The target is large ribosomal subunit protein uL23.

Target sequence: MKAYDIIVSPMLTEKTNTQRESINVYVFKVNKRANKKEVGAAIKELFNVTPVSCNLLNIKSKAKVVVSRKGYPIGKGKTSSWKKAYVYLKKEDKIDIF

Starting binder: SDEEEMAVFLKQLRMGKSMLRAMRMDPDVSEEAIREMQKMYDRLRELVELIKKDPKYEDEADELFDEMIIFFVKEMISEKLFLRWIEEN

A model of the two together, with the target as the first chain:
């Protein structure tokens, strides 16, 4: 899986490094099939920094009731499942997202 | 299905509890920071119970958990304890 297939988009602008921190956190939307190792490699490839680590959370698709034009429930539509990645970097490492 | 949807929020609670433990172990983390994290964790527990009845609370729980992670990273002083927390999670 290519890096741009793994890292979908940034989710938080991360001004978490305001005080004394040796570690910053960045939040990304990532492909649901990606694992920690693939996410770390993708960040290194895209942004030229090596993360200390990351945490991945599976975000389930939301069920929505799909209704007919007459208002009867006819089933559920879903948003796509995805993963949220909390990527931890050293203070001196920065991701240029914008 | 409902069990699978709840798994992510139960993981958030587990991670939140471990963040509190790490902050309490860090001698340089203030009591005020610990109280604030405890407050966020208690709200997260409340939200997870609400999600069982109504999924509209899921977004609020996700946003709160993001805030908890950011606060944790900001407030932890001991790099040793923080790296241990990362290793456990």
């Amino acid at each position: 899986m290519k890096a741009y297939d793994i890292i979908v988009s940034p989710m938080l602008t991360e001004k978490t490094n305001t005080q004394r921190e040796s570690i910053n956190v960045y939040v990304f939307k990532v492909n649901k099939r990606a694992n920690k190792k693939e996410v770390g490699a993708a960040i290194k490839e895209l942004f030229n920094v090596t993360p200390v680590s990351c945490n991945l959370l599976n975000i389930k698709s939301k069920a929505k009731v799909v209704v007919s034009r007459k208002g009867y429930p006819i089933g559920k539509g879903k948003t796509s499942s995805w993963k949220k990645a909390y990527v931890y970097l050293k203070k001196e490492d920065k991701i240029d997202i914008f | 299905s409902d069990e699978e949807e709840m798994a992510v929020f139960l993981k958030q609670l587990r991670m939140g509890k471990s963040m509190l433990r790490a902050m309490r172990m860090d001698p340089d983390v203030s009591e005020e920071a610990i109280r604030e994290m405890q407050k966020m964790y208690d709200r997260l527990r409340e939200l997870v119970e609400l999600i069982k009845k109504d999924p509209k609370y899921e977004d609020e729980a996700d946003e709160l958990f993001d805030e908890m992670i950011i606060f944790f990273v900001k407030e932890m002083i001991s790099e040793k304890l923080f790296l241990r927390w990362i290793e456990e999670n």

All structures and outcomes here are computed predictions, not measurements, and may not reflect real binding.

## Step 1

Q: Does A22I+D62M+I77K help or hurt the starting binder?

A: It is predicted to help, and this variant becomes the current lead. In binder helix 3, Asp62 only grazes target Ile59 and Lys84, whereas the nonpolar Met62 packs against Ile59. In a binder loop, Lys77 gains a salt bridge to target Glu21, while position 22 stays off the interface. Backbone hydrogen bonds to target Arg20 are lost, but the new packing and charge pairing plausibly outweigh them.

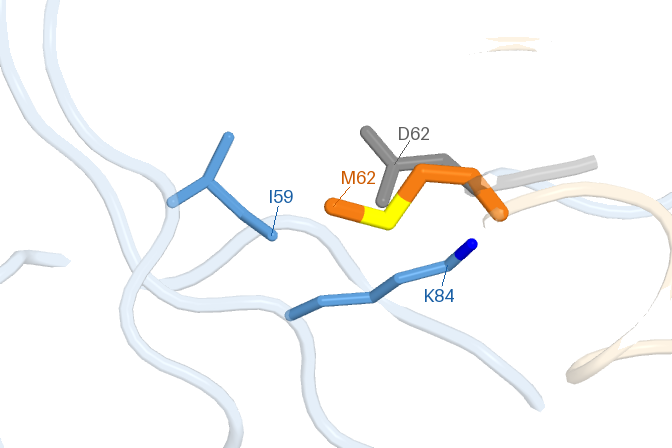
D62M beside target Ile59 and Lys84, with the old side chain gray, the new one orange and target residues blue. Dashes in these pictures mark polar contacts in a single prediction; some don't hold up in repeat predictions, and the text doesn't count them.

## Step 2

Q: Does V73P+K74E+W85F compromise binding relative to the current lead?

A: Yes, severely, in the prediction, which finds no reliable binding position. In the lead, binder Val73 rests against target Ile23, Asn24, Val25 and Tyr88, and binder Trp85 against target Asn55 and Tyr88. Proline may distort helix 3, and phenylalanine offers less surface than tryptophan. Binder Lys74 has no lasting contact to lose.

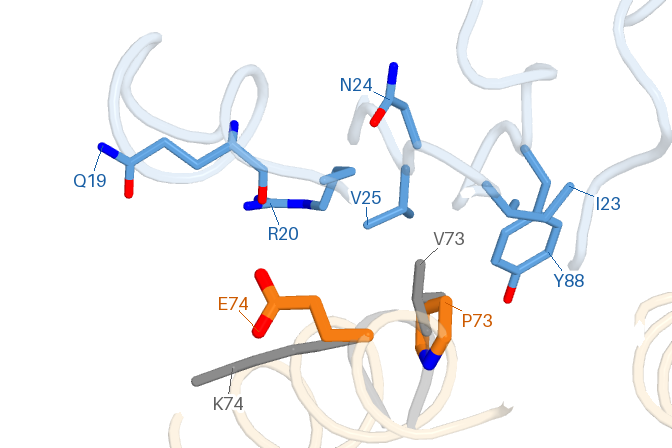
V73P+K74E overlaid on the lead's pose, near target Ile23, Asn24, Val25 and Tyr88.

## Step 3

Q: What binding outcome is expected from I69K+V73M+L83K?

A: Binding is likely much impaired, with no dependable placement. Binder Ile69 normally lies against target Val25 and Tyr86, where lysine could bury a charge. Methionine may crowd the site of binder Val73, while binder Leu83 has only a glancing contact with target Val52 to lose.

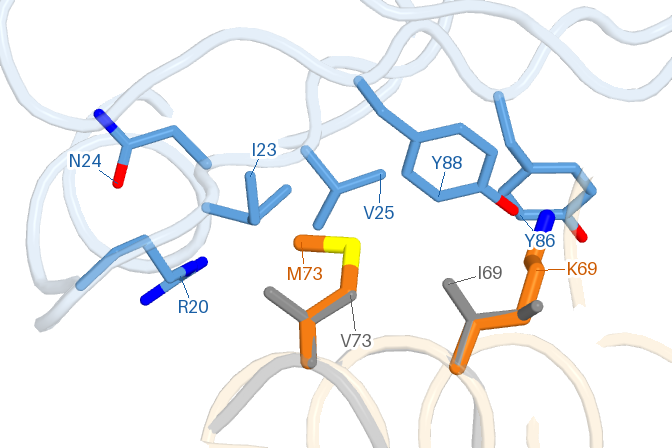
I69K+V73M overlaid on the lead's pose, near target Val25, Tyr86 and Tyr88.

## Step 4

Q: What is the predicted effect of K17E+M76L+I86S on binding?

A: Positive. This variant becomes the current lead. In binder helix 4, Ile86 packs against target Ser53 and Tyr88. The small, polar Ser86 instead hydrogen-bonds to target Ser53 and Asn55, with backbone hydrogen bonds to target Lys36 and Asn55. Binder Glu17 and Leu76 make no steady contact, so this network is a plausible explanation, though serine is not tested alone.

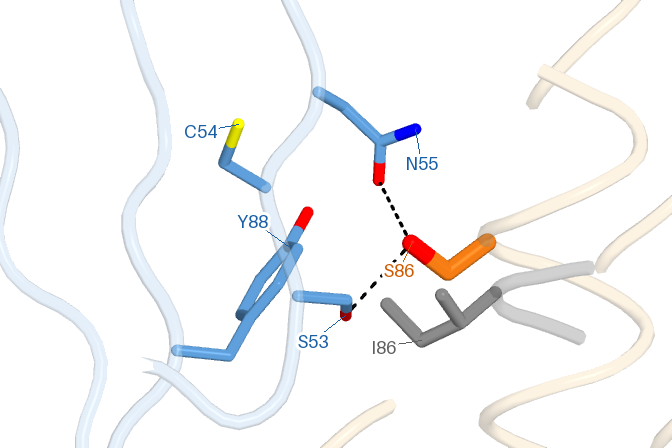
I86S beside target Ser53, Asn55 and Tyr88.

## Step 5

Q: Is the E4L+V73E+F82V version a better binder than the current lead?

A: No, it is predicted to be far poorer, and it docks differently. Binder Phe82 covers target Ile23, Val52 and Tyr88, but Val82 merely brushes target Asn58. Binder residue 73 moves from target Val25 and Tyr88 to Leu57 and Asn58, and binder residue 4 from target Lys60 to Val52 and Tyr88. Removing a ring and adding a charge probably spoil the original hydrophobic fit.

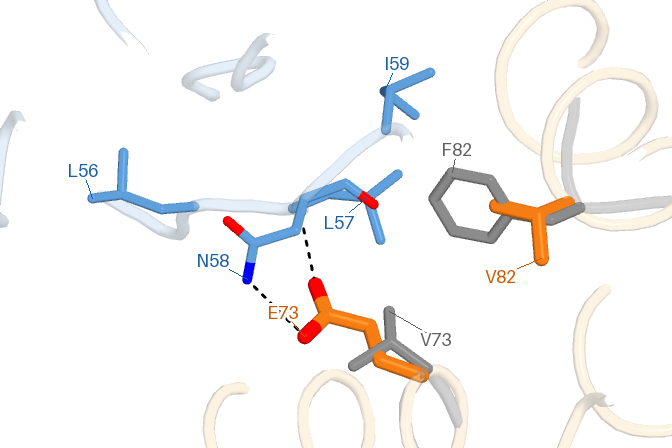
V73E+F82V near target Leu57 and Asn58, with the lead overlaid on the variant's pose.

## Step 6

Q: Gain, loss or no change from M25E+E75N+S86A?

A: A predicted loss. Binder Ala86 keeps the backbone hydrogen bond to target Lys36 but loses the bonds to target Ser53 and Asn55. Binder positions 25 and 75 have no stable contact before or after, which suggests that the serine hydroxyl matters.

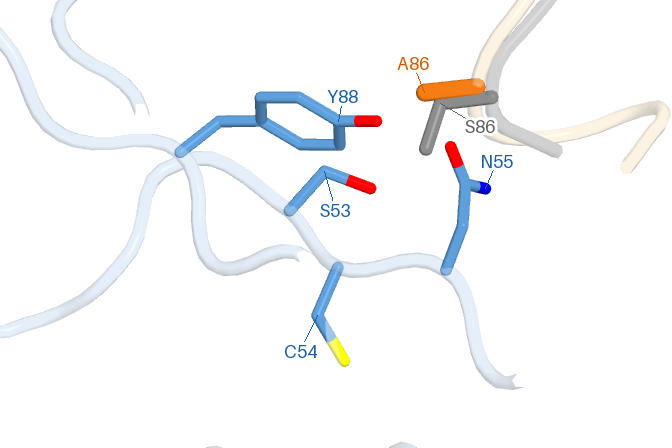
S86A beside target Ser53 and Asn55.

## Step 7

Q: Does E4Y+Q12W+I70H help or hurt?

A: It is expected to hurt badly. Binder Ile70 sits against target Thr16, which the more polar His70 hardly reaches. In binder helix 1, Tyr4 loosens the contact with target Lys60, and Trp12 settles on target Leu57 as binder Val8 leaves it. The lost packing may outweigh the gains, which include a salt bridge from binder Glu5 to target Lys60.

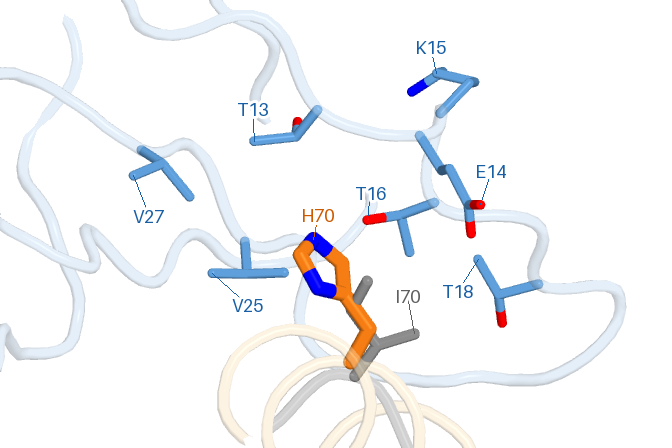
I70H near target Thr13, Thr16, Val25 and Val27.

## Step 8

Q: Does E63Y+D66L+S86D compromise binding?

A: Yes, heavily, according to the model, which cannot place the binder with confidence. Binder Asp66 forms a salt bridge with target Lys84 and a hydrogen bond with target Tyr86, and leucine's side chain can supply neither. Aspartate also brings a charge into the site of binder Ser86. Binder Glu63 has no regular partner on the target.

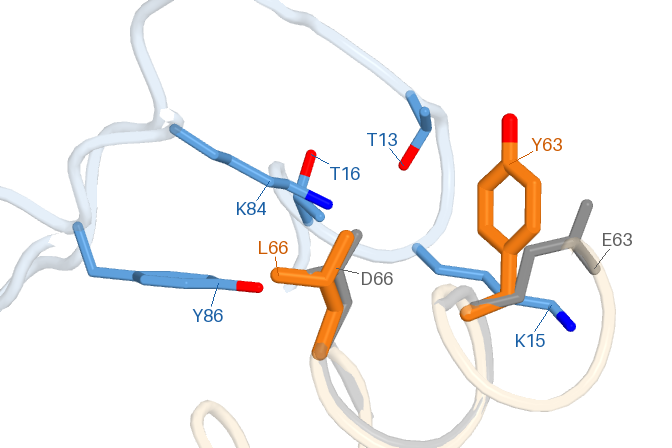
E63Y+D66L overlaid on the lead's pose, near target Lys84 and Tyr86.

## Step 9

Q: What is the expected outcome of F82W+W85I+S86Q relative to the current lead?

A: Binding is likely greatly impaired, and no clear pose emerges. All these changes fall on the contact face of binder helix 4. Tryptophan may overfill the site at target Ile23 and Val52, isoleucine removes a ring from target Tyr88, and glutamine may be too long to copy serine's hydrogen bonds.

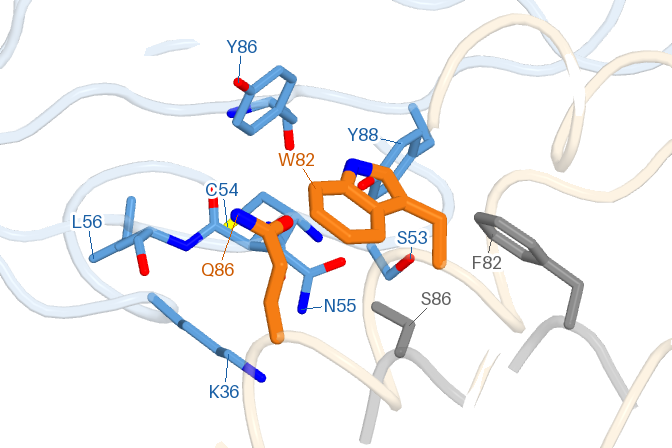
F82W+S86Q overlaid on the lead's pose, near target Ser53, Asn55 and Tyr88.

## Step 10

Q: What is the effect of Q12M+F82Y+S86R on predicted binding?

A: Strongly negative, with the docking left uncertain. Tyrosine adds a hydroxyl where binder Phe82 meets hydrophobic target residues, and arginine puts a long, charged chain near target Lys36. Either could be costly, while binder Gln12 only skims target Leu57 in the lead.

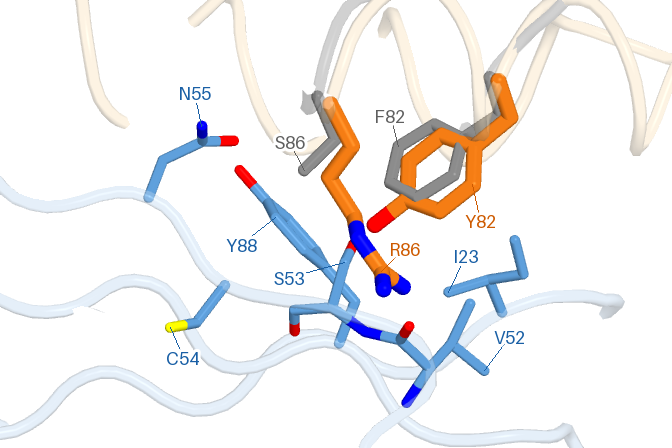
F82Y+S86R overlaid on the lead's pose, near target Ile23, Val52, Ser53 and Asn55.

## Step 11

Q: Would I69M+F82L+S86H make a better binder than the current lead?

A: No, a much poorer one is predicted. Binder Leu82 loses the packing that phenylalanine provides, and binder Met69 trades target Val25 for Tyr88. Binder His86 still hydrogen-bonds to target Asn55 but no longer to Ser53. Binder Trp85 also leaves target Tyr88, suggesting that helix 4 sits less snugly.

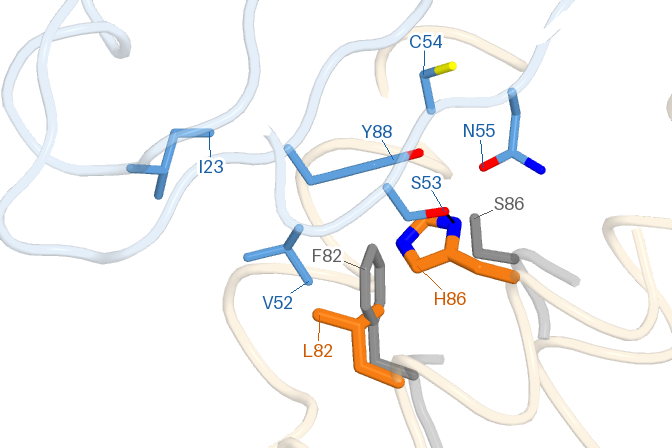
F82L+S86H beside target Ile23, Val52, Asn55 and Tyr88.

## Step 12

Q: Gain, loss or no change from E58Q+M62Q+I70W?

A: A loss, as modelled. The binder's polar Gln62 gives up methionine's packing against target Ile59. Binder residue 70 shifts from target Thr16 to Lys15, which binder Glu67 stops packing against. Binder residue 58 stays marginal, so these packing differences are the likelier cause.

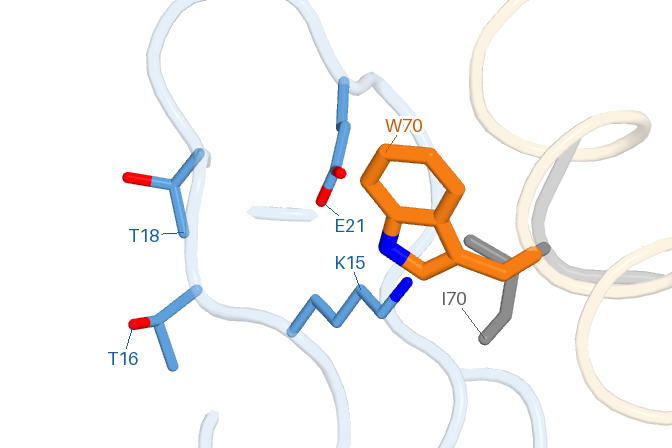
I70W beside target Lys15 and Thr16.

## Step 13

Q: Does V8S+L83M+S86L help or hurt?

A: It hurts greatly in the prediction. Binder Leu86 leans on target Ser53 and Tyr88, as isoleucine does earlier, without serine's hydrogen bonds. Binder Ser8 exchanges valine's packing against target Leu57 for a hydrogen bond to the backbone of target Asn58. Binder Met83 keeps the contact with target Val52, so the other changes seem more suspect.

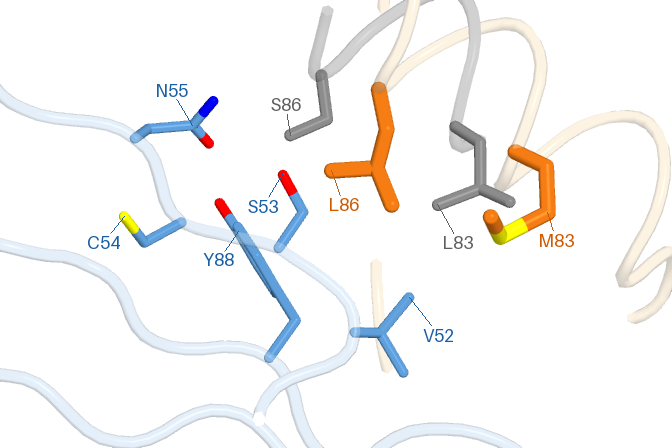
L83M+S86L beside target Val52, Ser53 and Tyr88.

## Step 14

Q: Does M15T+E67D+N89M compromise binding relative to the current lead?

A: Yes, predicted binding falls sharply. Binder Thr15 loses methionine's contact with target Asn55, and the shorter binder Asp67 keeps the salt bridge to target Lys15 but not the packing. Binder Met89 now lies against target Asn55, while binder Trp85 leaves that residue and binder Ser86 loses part of its network, perhaps through crowding.

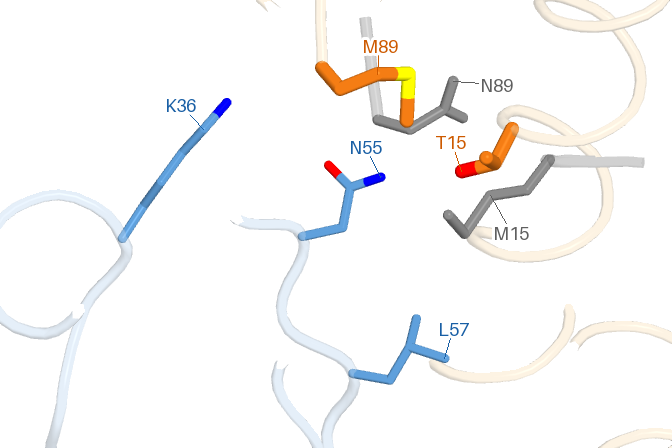
M15T+N89M near target Lys36, Asn55 and Leu57.

## Step 15

Q: How is V8A+V73A+S86L expected to affect binding?

A: It is likely severely impaired, with no trustworthy pose. The alanines trim the binder side chains that reach target Leu57, Val25 and Tyr88, and leucine removes the hydroxyl of binder Ser86. Contacts on helices 1, 3 and 4 probably weaken together.

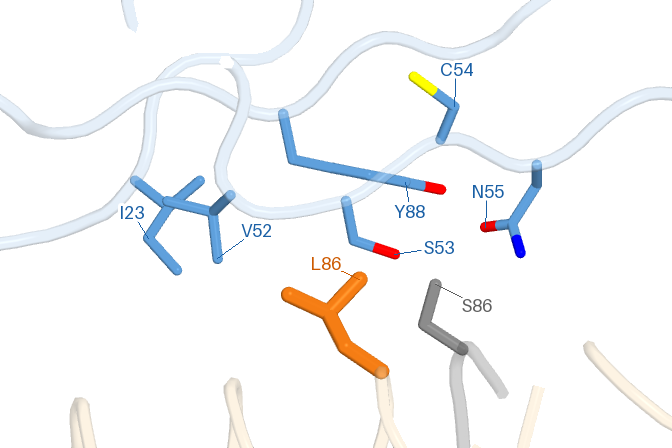
S86L near target Ser53, Asn55 and Tyr88.

## Step 16

Q: In brief, what is the effect of E5L+D66S+E87R?

A: Very negative, as computed, and the binder's placement is unresolved. Binder Glu5 and Glu87 have only faint contacts, with target Lys60 and Lys36 respectively, though arginine could repel the latter. Serine cannot reproduce the salt bridge from binder Asp66 to target Lys84, a plausible cost shared with step 8.

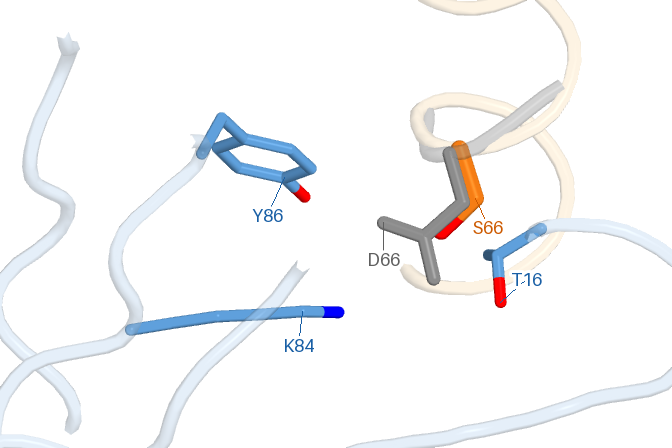
D66S overlaid on the lead's pose, near target Thr16, Lys84 and Tyr86.

## What the target wants

The best design is the variant from step 4, carrying A22I+D62M+I77K and K17E+M76L+I86S. It is predicted to bind far better than the start, with a confidently modelled interface.

Its sequence: SDEEEMAVFLKQLRMGESMLRIMRMDPDVSEEAIREMQKMYDRLRELVELIKKDPKYEDEAMELFDEMIIFFVKELKSEKLFLRWSEEN

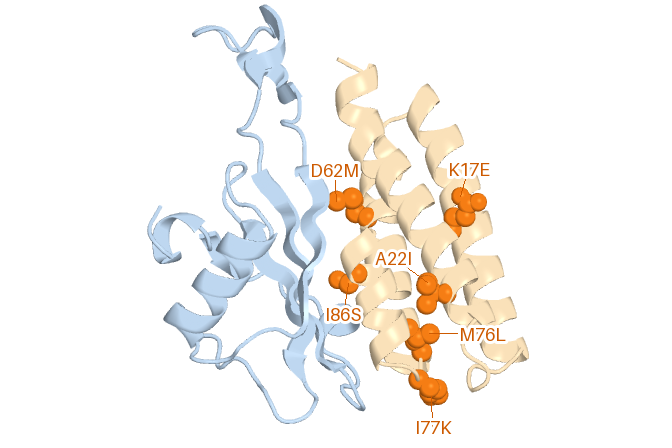
The whole final complex, with the target pale blue, the binder pale orange and side chains that differ from the start as orange spheres.

The predictions favor hydrophobic side chains along the target's strands. Binder Val8 and Phe65 cover target Leu57, binder Met62 meets target Ile59, and binder Met15 meets target Asn55. Binder Ile69 and Val73 span target Val25, Tyr86 and Tyr88, while binder Phe82, Leu83 and Trp85 cover the patch around target Val52 and Tyr88. Beside the strands, binder Ile70 suits target Thr16.

They also favor well-matched polar groups: binder Asp66 for target Lys84 and Tyr86, binder Glu67 for target Lys15, binder Lys11 for the backbone of target Leu56, and the small hydroxyl of binder Ser86 for target Ser53 and Asn55.

Because the changes come in groups, individual blame remains an inference. Still, the predictions argue against charges at binder positions 69 and 73, proline in helix 3, removing the acid at 66, resizing the rings at 82 and 85, placing a ring at 70, and replacing Ser86 with something bulkier, charged or nonpolar.